The starting design is a 65-residue minibinder that rests strand, loop and helix residues against a bacterial type II toxin-antitoxin system RelE/ParE family toxin.

Target sequence: TGQKVFPKSLEDEVAVEINRLQYGLSPLRKTKAMNGLGQGVIEWVKNGKPAYRMVYVVGKKAVYVLHAFSKTSDGTPKSEEDTIKLRYKMLPKDF

Starting design: SPFGYLFIDWPPGMLIVPYDQASEEEIVQILEDARKNSGVSDEEFERIVERALEAVRRLREARRQ

Computed backbone of the complex, before any changes:
């Protein structure tokens, strides 16, 4: 589902961001800590029309992307938050 | 992009992105761990692993060019 939301040009940008995370570097774009959705949950923010959000956690061996979506308003809708919470529970115990 | 990562579309849509330079064995282990809570069938899991390893191999071959 995440891949269906992302256009090709965005996939390339996301790959750069994920690579930076793997080497312990800061993302190039703004992020928000979203610990209410799960400990360590971070939202990556790309503003624009449409705007995009990528929600992830950094695990010991991988970056786990829990949700990716586009939006037209501020904030994260309740339905997207519910999706993130559900997928956070599906992470491995010691991610 | 020259970087090794995987986007994985689990039912119900969980995505997994391994670190660059992970061995194929480590990638399979990451997918096995993610499977524990997902309810993915053995058949679907084998297809996911196959696609993940194929993608990694393509990225690694592209780097050698």

The binder's F3, Y5 and F7 lie along a target helix, meeting N19, I18 and V14 respectively. Binder P12 forms a backbone hydrogen bond to target R87 and leans on M90. From the binder's first helix, I30 reaches target K61 and D33 reaches target P92, while nearby N37 meets target M90 and L91. Every structure and outcome here is computed, and none is measured.

Each trial edits the parent, meaning the best design so far.

Trial 1. What does I16->Y do in the binder's second strand?

Prediction: Computed binding goes down. Isoleucine only grazes target V63, and with tyrosine the binder cannot be placed reliably. A large aromatic ring may not fit here. The parent keeps I16.

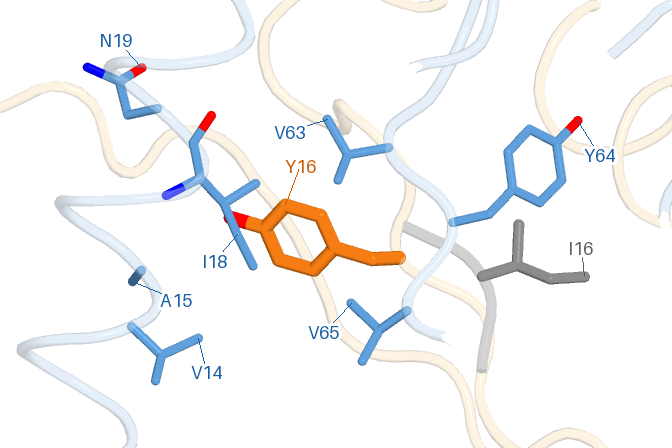
I16->Y is overlaid on the parent's pose, with the old side chain gray, the new one orange and target residues, including I18, V63 and V65, blue. Dashes in these pictures mark polar contacts in a single prediction; some don't hold up in repeat predictions, and the text doesn't count them.

Trial 2. How does F3->A, in the binder's opening loop, affect binding?

Prediction: Computed binding is about unchanged. Phenylalanine rests against target N19, whereas alanine meets target A15, so the ring appears dispensable in this parent. The edit is not kept.

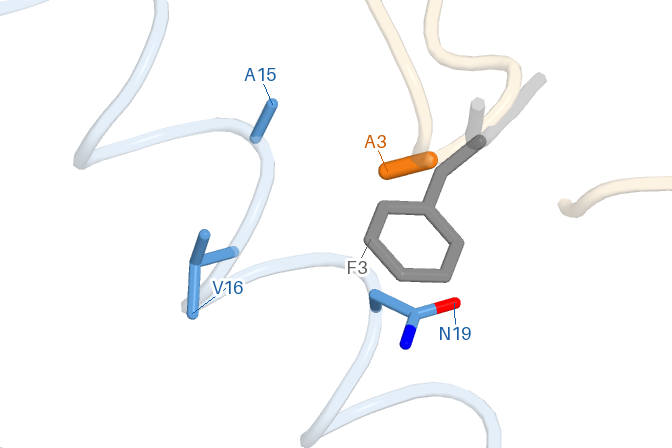
F3->A is shown with target A15, V16 and N19.

Trial 3. What follows from I30->Y in the binder's first helix?

Prediction: The variant is expected to be a weaker binder. Isoleucine lies against target K61, plausibly along the lysine's hydrocarbon stem. Tyrosine leaves the binding arrangement uncertain, perhaps through crowding, and I30 stays.

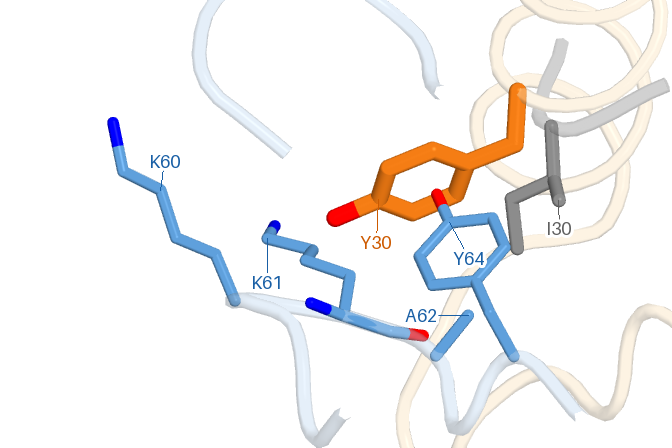
I30->Y appears beside target K60, K61, A62 and Y64.

Trial 4. What happens when I16->E puts a charge in the second strand?

Prediction: The edit is computed to be unfavorable and is dropped. The parent's light contact with target V63 gives way to an unreliable model of the complex. Burying a carboxylate beside that nonpolar side chain is probably costly.

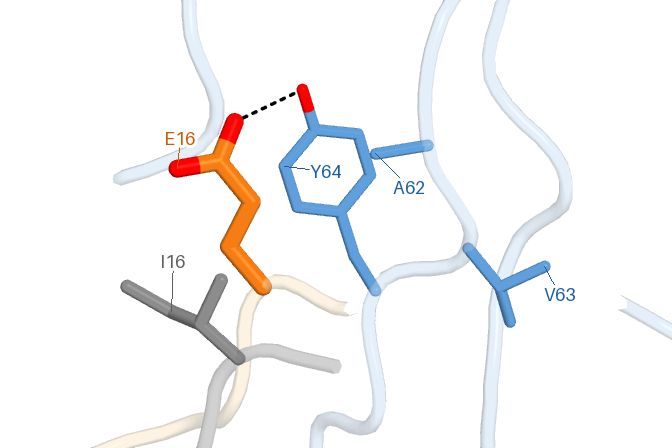
I16->E is drawn with target A62, V63 and Y64.

Trial 5. How does the binder respond to G13->K, in the loop between its first two strands?

Prediction: It is predicted to bind more weakly. Glycine has no consistent target contact and the lysine variant has no dependable placement, so contacts do not explain the result. G13 remains.

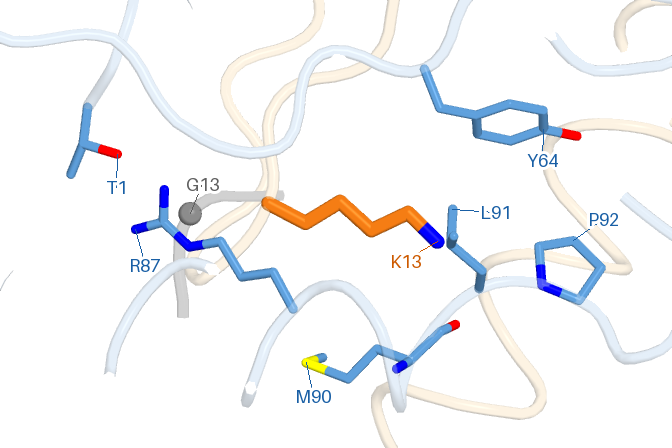
G13->K is overlaid on the parent's pose near target Y64, R87 and M90.

Trial 6. What is the effect of N37->G, in the loop after the first helix?

Prediction: Computed binding goes up, and this variant becomes the parent. Asparagine sits against target M90 and hydrogen-bonds to the L91 backbone, while glycine merely brushes M90. Losing contacts does not explain a gain, though glycine might relax the loop.

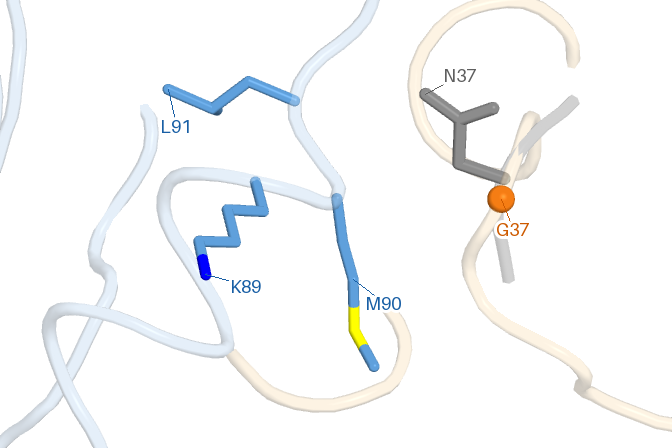
N37->G is shown with target K89, M90 and L91.

Trial 7. What does the neighboring edit S38->N do?

Prediction: The variant is predicted to bind far more weakly. Serine skims target M90, and with asparagine no convincing complex emerges. The loop may lack room for the larger amide, so S38 is retained.

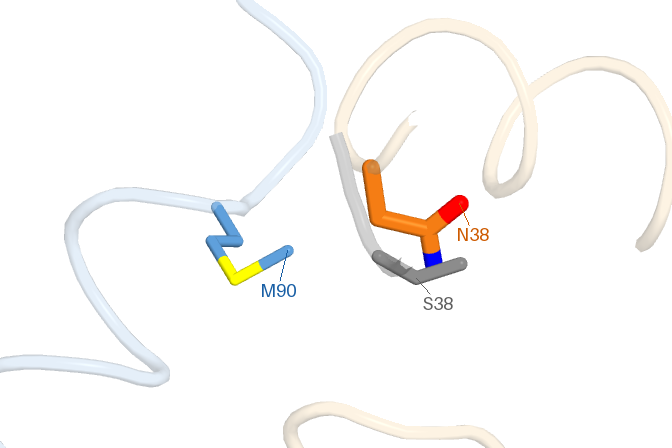
S38->N appears beside target M90.

Trial 8. How does P12->G, in the loop between the strands, fare?

Prediction: The edit is computed to be favorable and is carried forward. Proline presses against target R87 and M90, whereas glycine lightly touches both, plus V65 and L66. Elsewhere, binder Y5 gains a hydrogen bond to target N19, and binder I16 gains contact with target I18. A more flexible loop may let the strands settle onto the target.

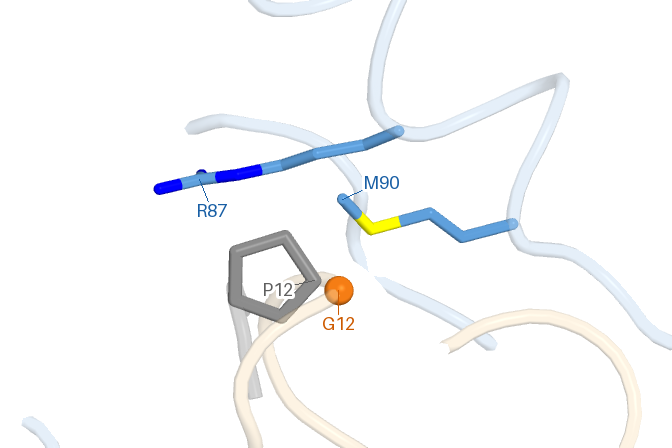
P12->G is drawn with target R87 and M90.

Trial 9. What comes of D9->A in the first strand?

Prediction: Computed binding goes down sharply. Aspartate hydrogen-bonds to the backbone of target G2, which alanine's methyl group cannot do, and the variant's position becomes uncertain. That bond may be an anchor. The parent keeps D9.

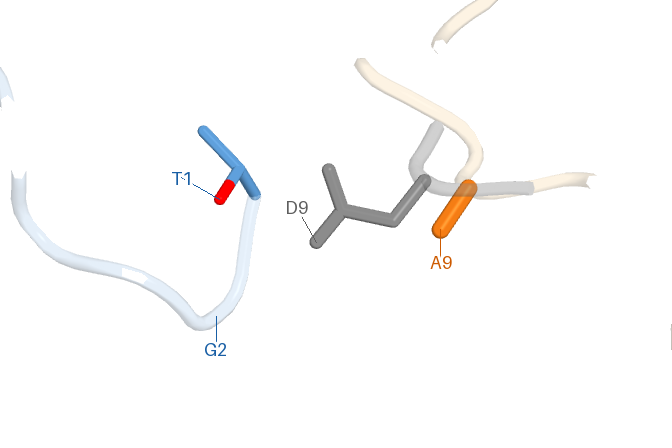
D9->A is shown with target T1 and G2.

Trial 10. How does A34->V in the first helix change binding?

Prediction: This is expected to be a weaker binder, so A34 stays. Alanine lightly contacts target Y64, M90 and P92, while valine sits more firmly against Y64 and P92. However, binder W10 trades target Y64 for M90, and binder P2 and F7 lose target D12 and E11 respectively. The added bulk may shift the rest of the interface.

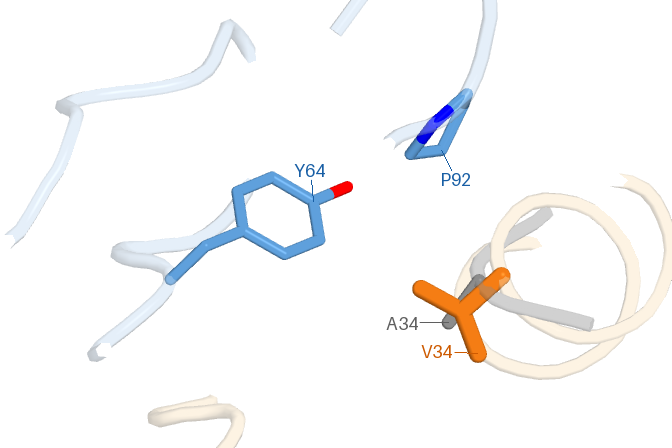
A34->V appears with target Y64 and P92.

Trial 11. What happens when the loop edit G37->N accompanies A55->D in the second helix?

Prediction: The variant is predicted to bind more tightly, and both edits enter the parent. Glycine's faint contacts with target K89, M90 and L91 give way to asparagine's firmer M90 contact and hydrogen bond to the L91 backbone. Binder position 55 has no steady target contact before or after. Binder F3 gains contact with target N19, while binder Y5 loses its bond to N19 and binder W10 leaves target Y64. Neither edit can be credited alone, especially as trial 6 favors glycine in an earlier parent.

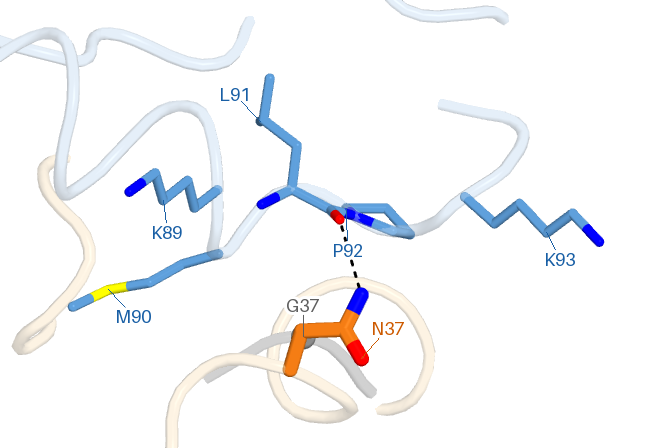
G37->N is drawn with target K89, M90, L91, P92 and K93.

Trial 12. What does A22->Y do in the loop before the first helix?

Prediction: The result is expected to be a stronger binder and becomes the parent. Alanine has no lasting target contact, but tyrosine lies against target K61 and hydrogen-bonds to its backbone. A long ring with a polar tip seems suited to this gap. Binder Y5 also gains a hydrogen bond to target N19 and contact with Q22, and binder A34 settles against target Y64, although binder Q21 loses its bond to target Q22.

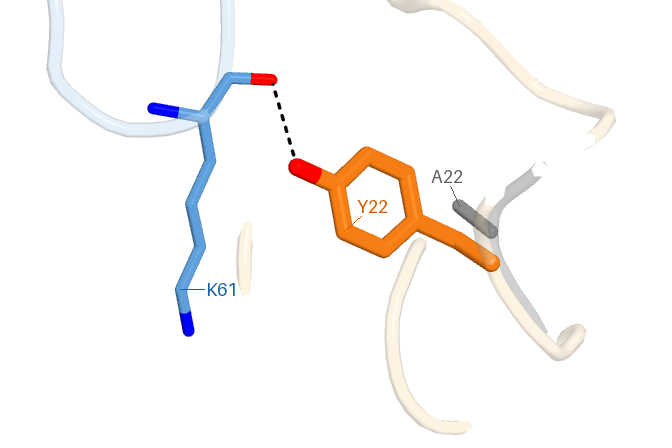
A22->Y is shown beside target K61.

Trial 13. How does the loop between the strands take G13->D?

Prediction: The edit is computed to be strongly unfavorable and is discarded. Glycine now grazes target V65 and R87, and the aspartate variant cannot be positioned with confidence. Since lysine also loses here, limited room or a need for glycine's backbone freedom is a likelier cause than the sign of the charge.

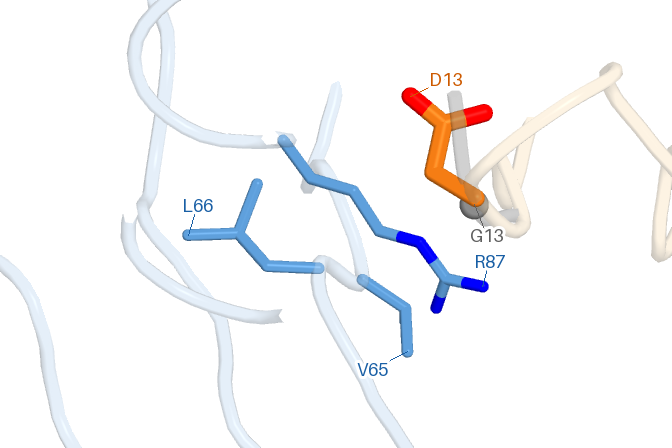
G13->D appears with target V65, L66 and R87.

Trial 14. What is the effect of D33->E in the first helix?

Prediction: Computed binding holds roughly level, and D33 remains. Glutamate keeps the charge and turns a glancing contact with target P92 into a fuller one, apparently to little effect.

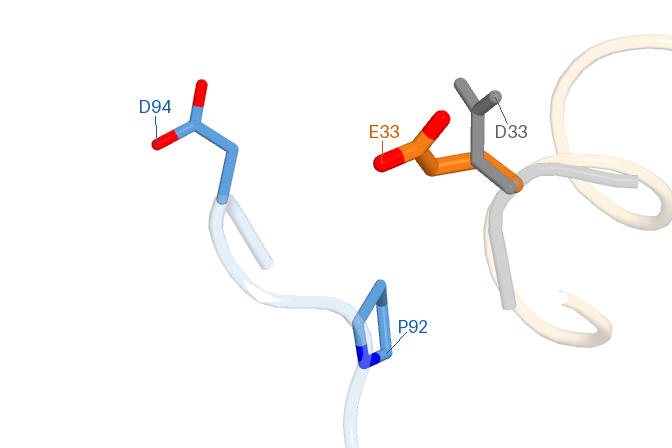
D33->E is drawn with target P92 and D94.

Trial 15. What follows from I16->A in the second strand?

Prediction: Computed binding goes down steeply, so I16 stays. Alanine preserves the backbone-to-backbone hydrogen bond with target V63 and the contact with I18, but loses V65. Binder F7 also leaves target E11 and V14 for I18. Alongside the tyrosine and glutamate results, this suggests a site suited to a medium-sized hydrophobic side chain.

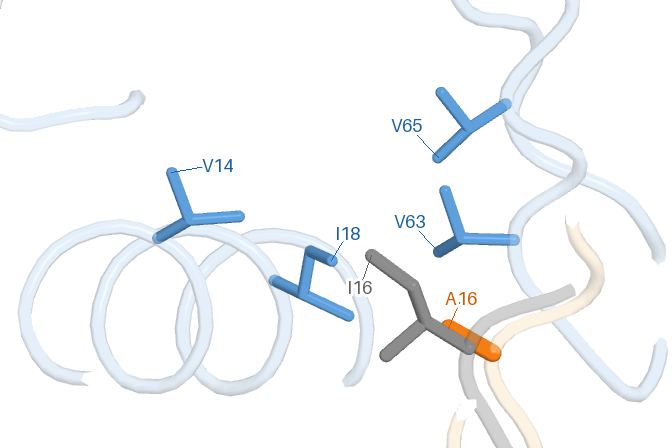
I16->A is shown with target V14, I18, V63 and V65.

Trial 16. How do I16->F in the second strand and D33->G in the first helix fare together?

Prediction: The variant is predicted to bind much more weakly, and neither edit is kept. Phenylalanine retains isoleucine's contacts with target I18, V63 and V65 and adds a backbone hydrogen bond to target Q22. Glycine, like aspartate, only skims target P92. Binder Y5 loses its bond to target Q22, and binder F7 loses target E11 and V14. The ring may displace its neighbors or glycine may loosen the helix, but the two effects cannot be separated.

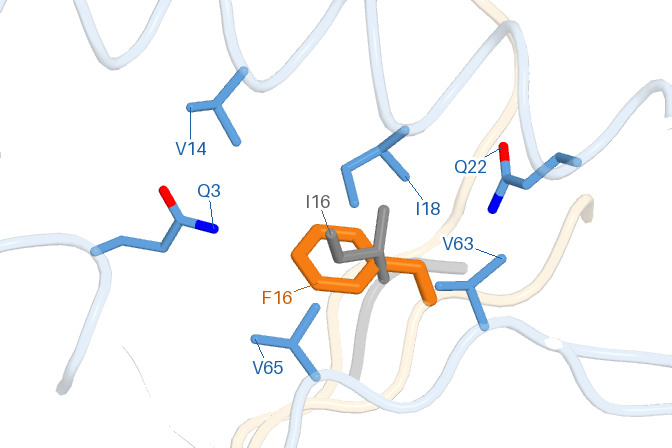
I16->F appears among target V14, I18, Q22, V63 and V65.

The best design is the one from trial 12, which is predicted to bind far more tightly than the start. It carries P12->G, A22->Y and A55->D, with position 37 back at asparagine.

Final design: SPFGYLFIDWPGGMLIVPYDQYSEEEIVQILEDARKNSGVSDEEFERIVERALEDVRRLREARRQ

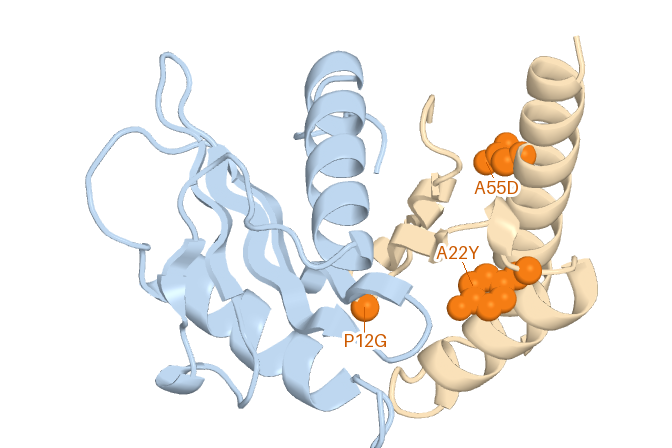
The whole final complex shows the target in pale blue and the binder in pale orange, with side chains that differ from the start as orange spheres.

Against this target, the predictions favor a binder that pairs strand with strand and also covers the adjacent helix. In the confidently modelled final complex, binder M14 and I16 form backbone hydrogen bonds with target V65 and V63 respectively, while binder L15 meets target Y64. Aromatic binder residues F3, Y5 and F7 cover the target helix from E11 to Q22, with Y5 hydrogen-bonding to target N19 and Q22, though the ring at position 3 seems optional. Binder Y22 and I30 engage target K61, and binder N37 holds target M90 and L91.

On the binder, the predictions favor branched, hydrophobic isoleucine at 16 and 30, tyrosine at 22, glycine at 12 and 13, aspartate at 9, and small side chains at 34 and 38. The preference at 37 is unresolved, as is the contribution of D55. They disfavor shrinking, charging or enlarging position 16, putting a charged side chain at 13, trimming D9 to alanine, and adding bulk at 30, 34 or 38.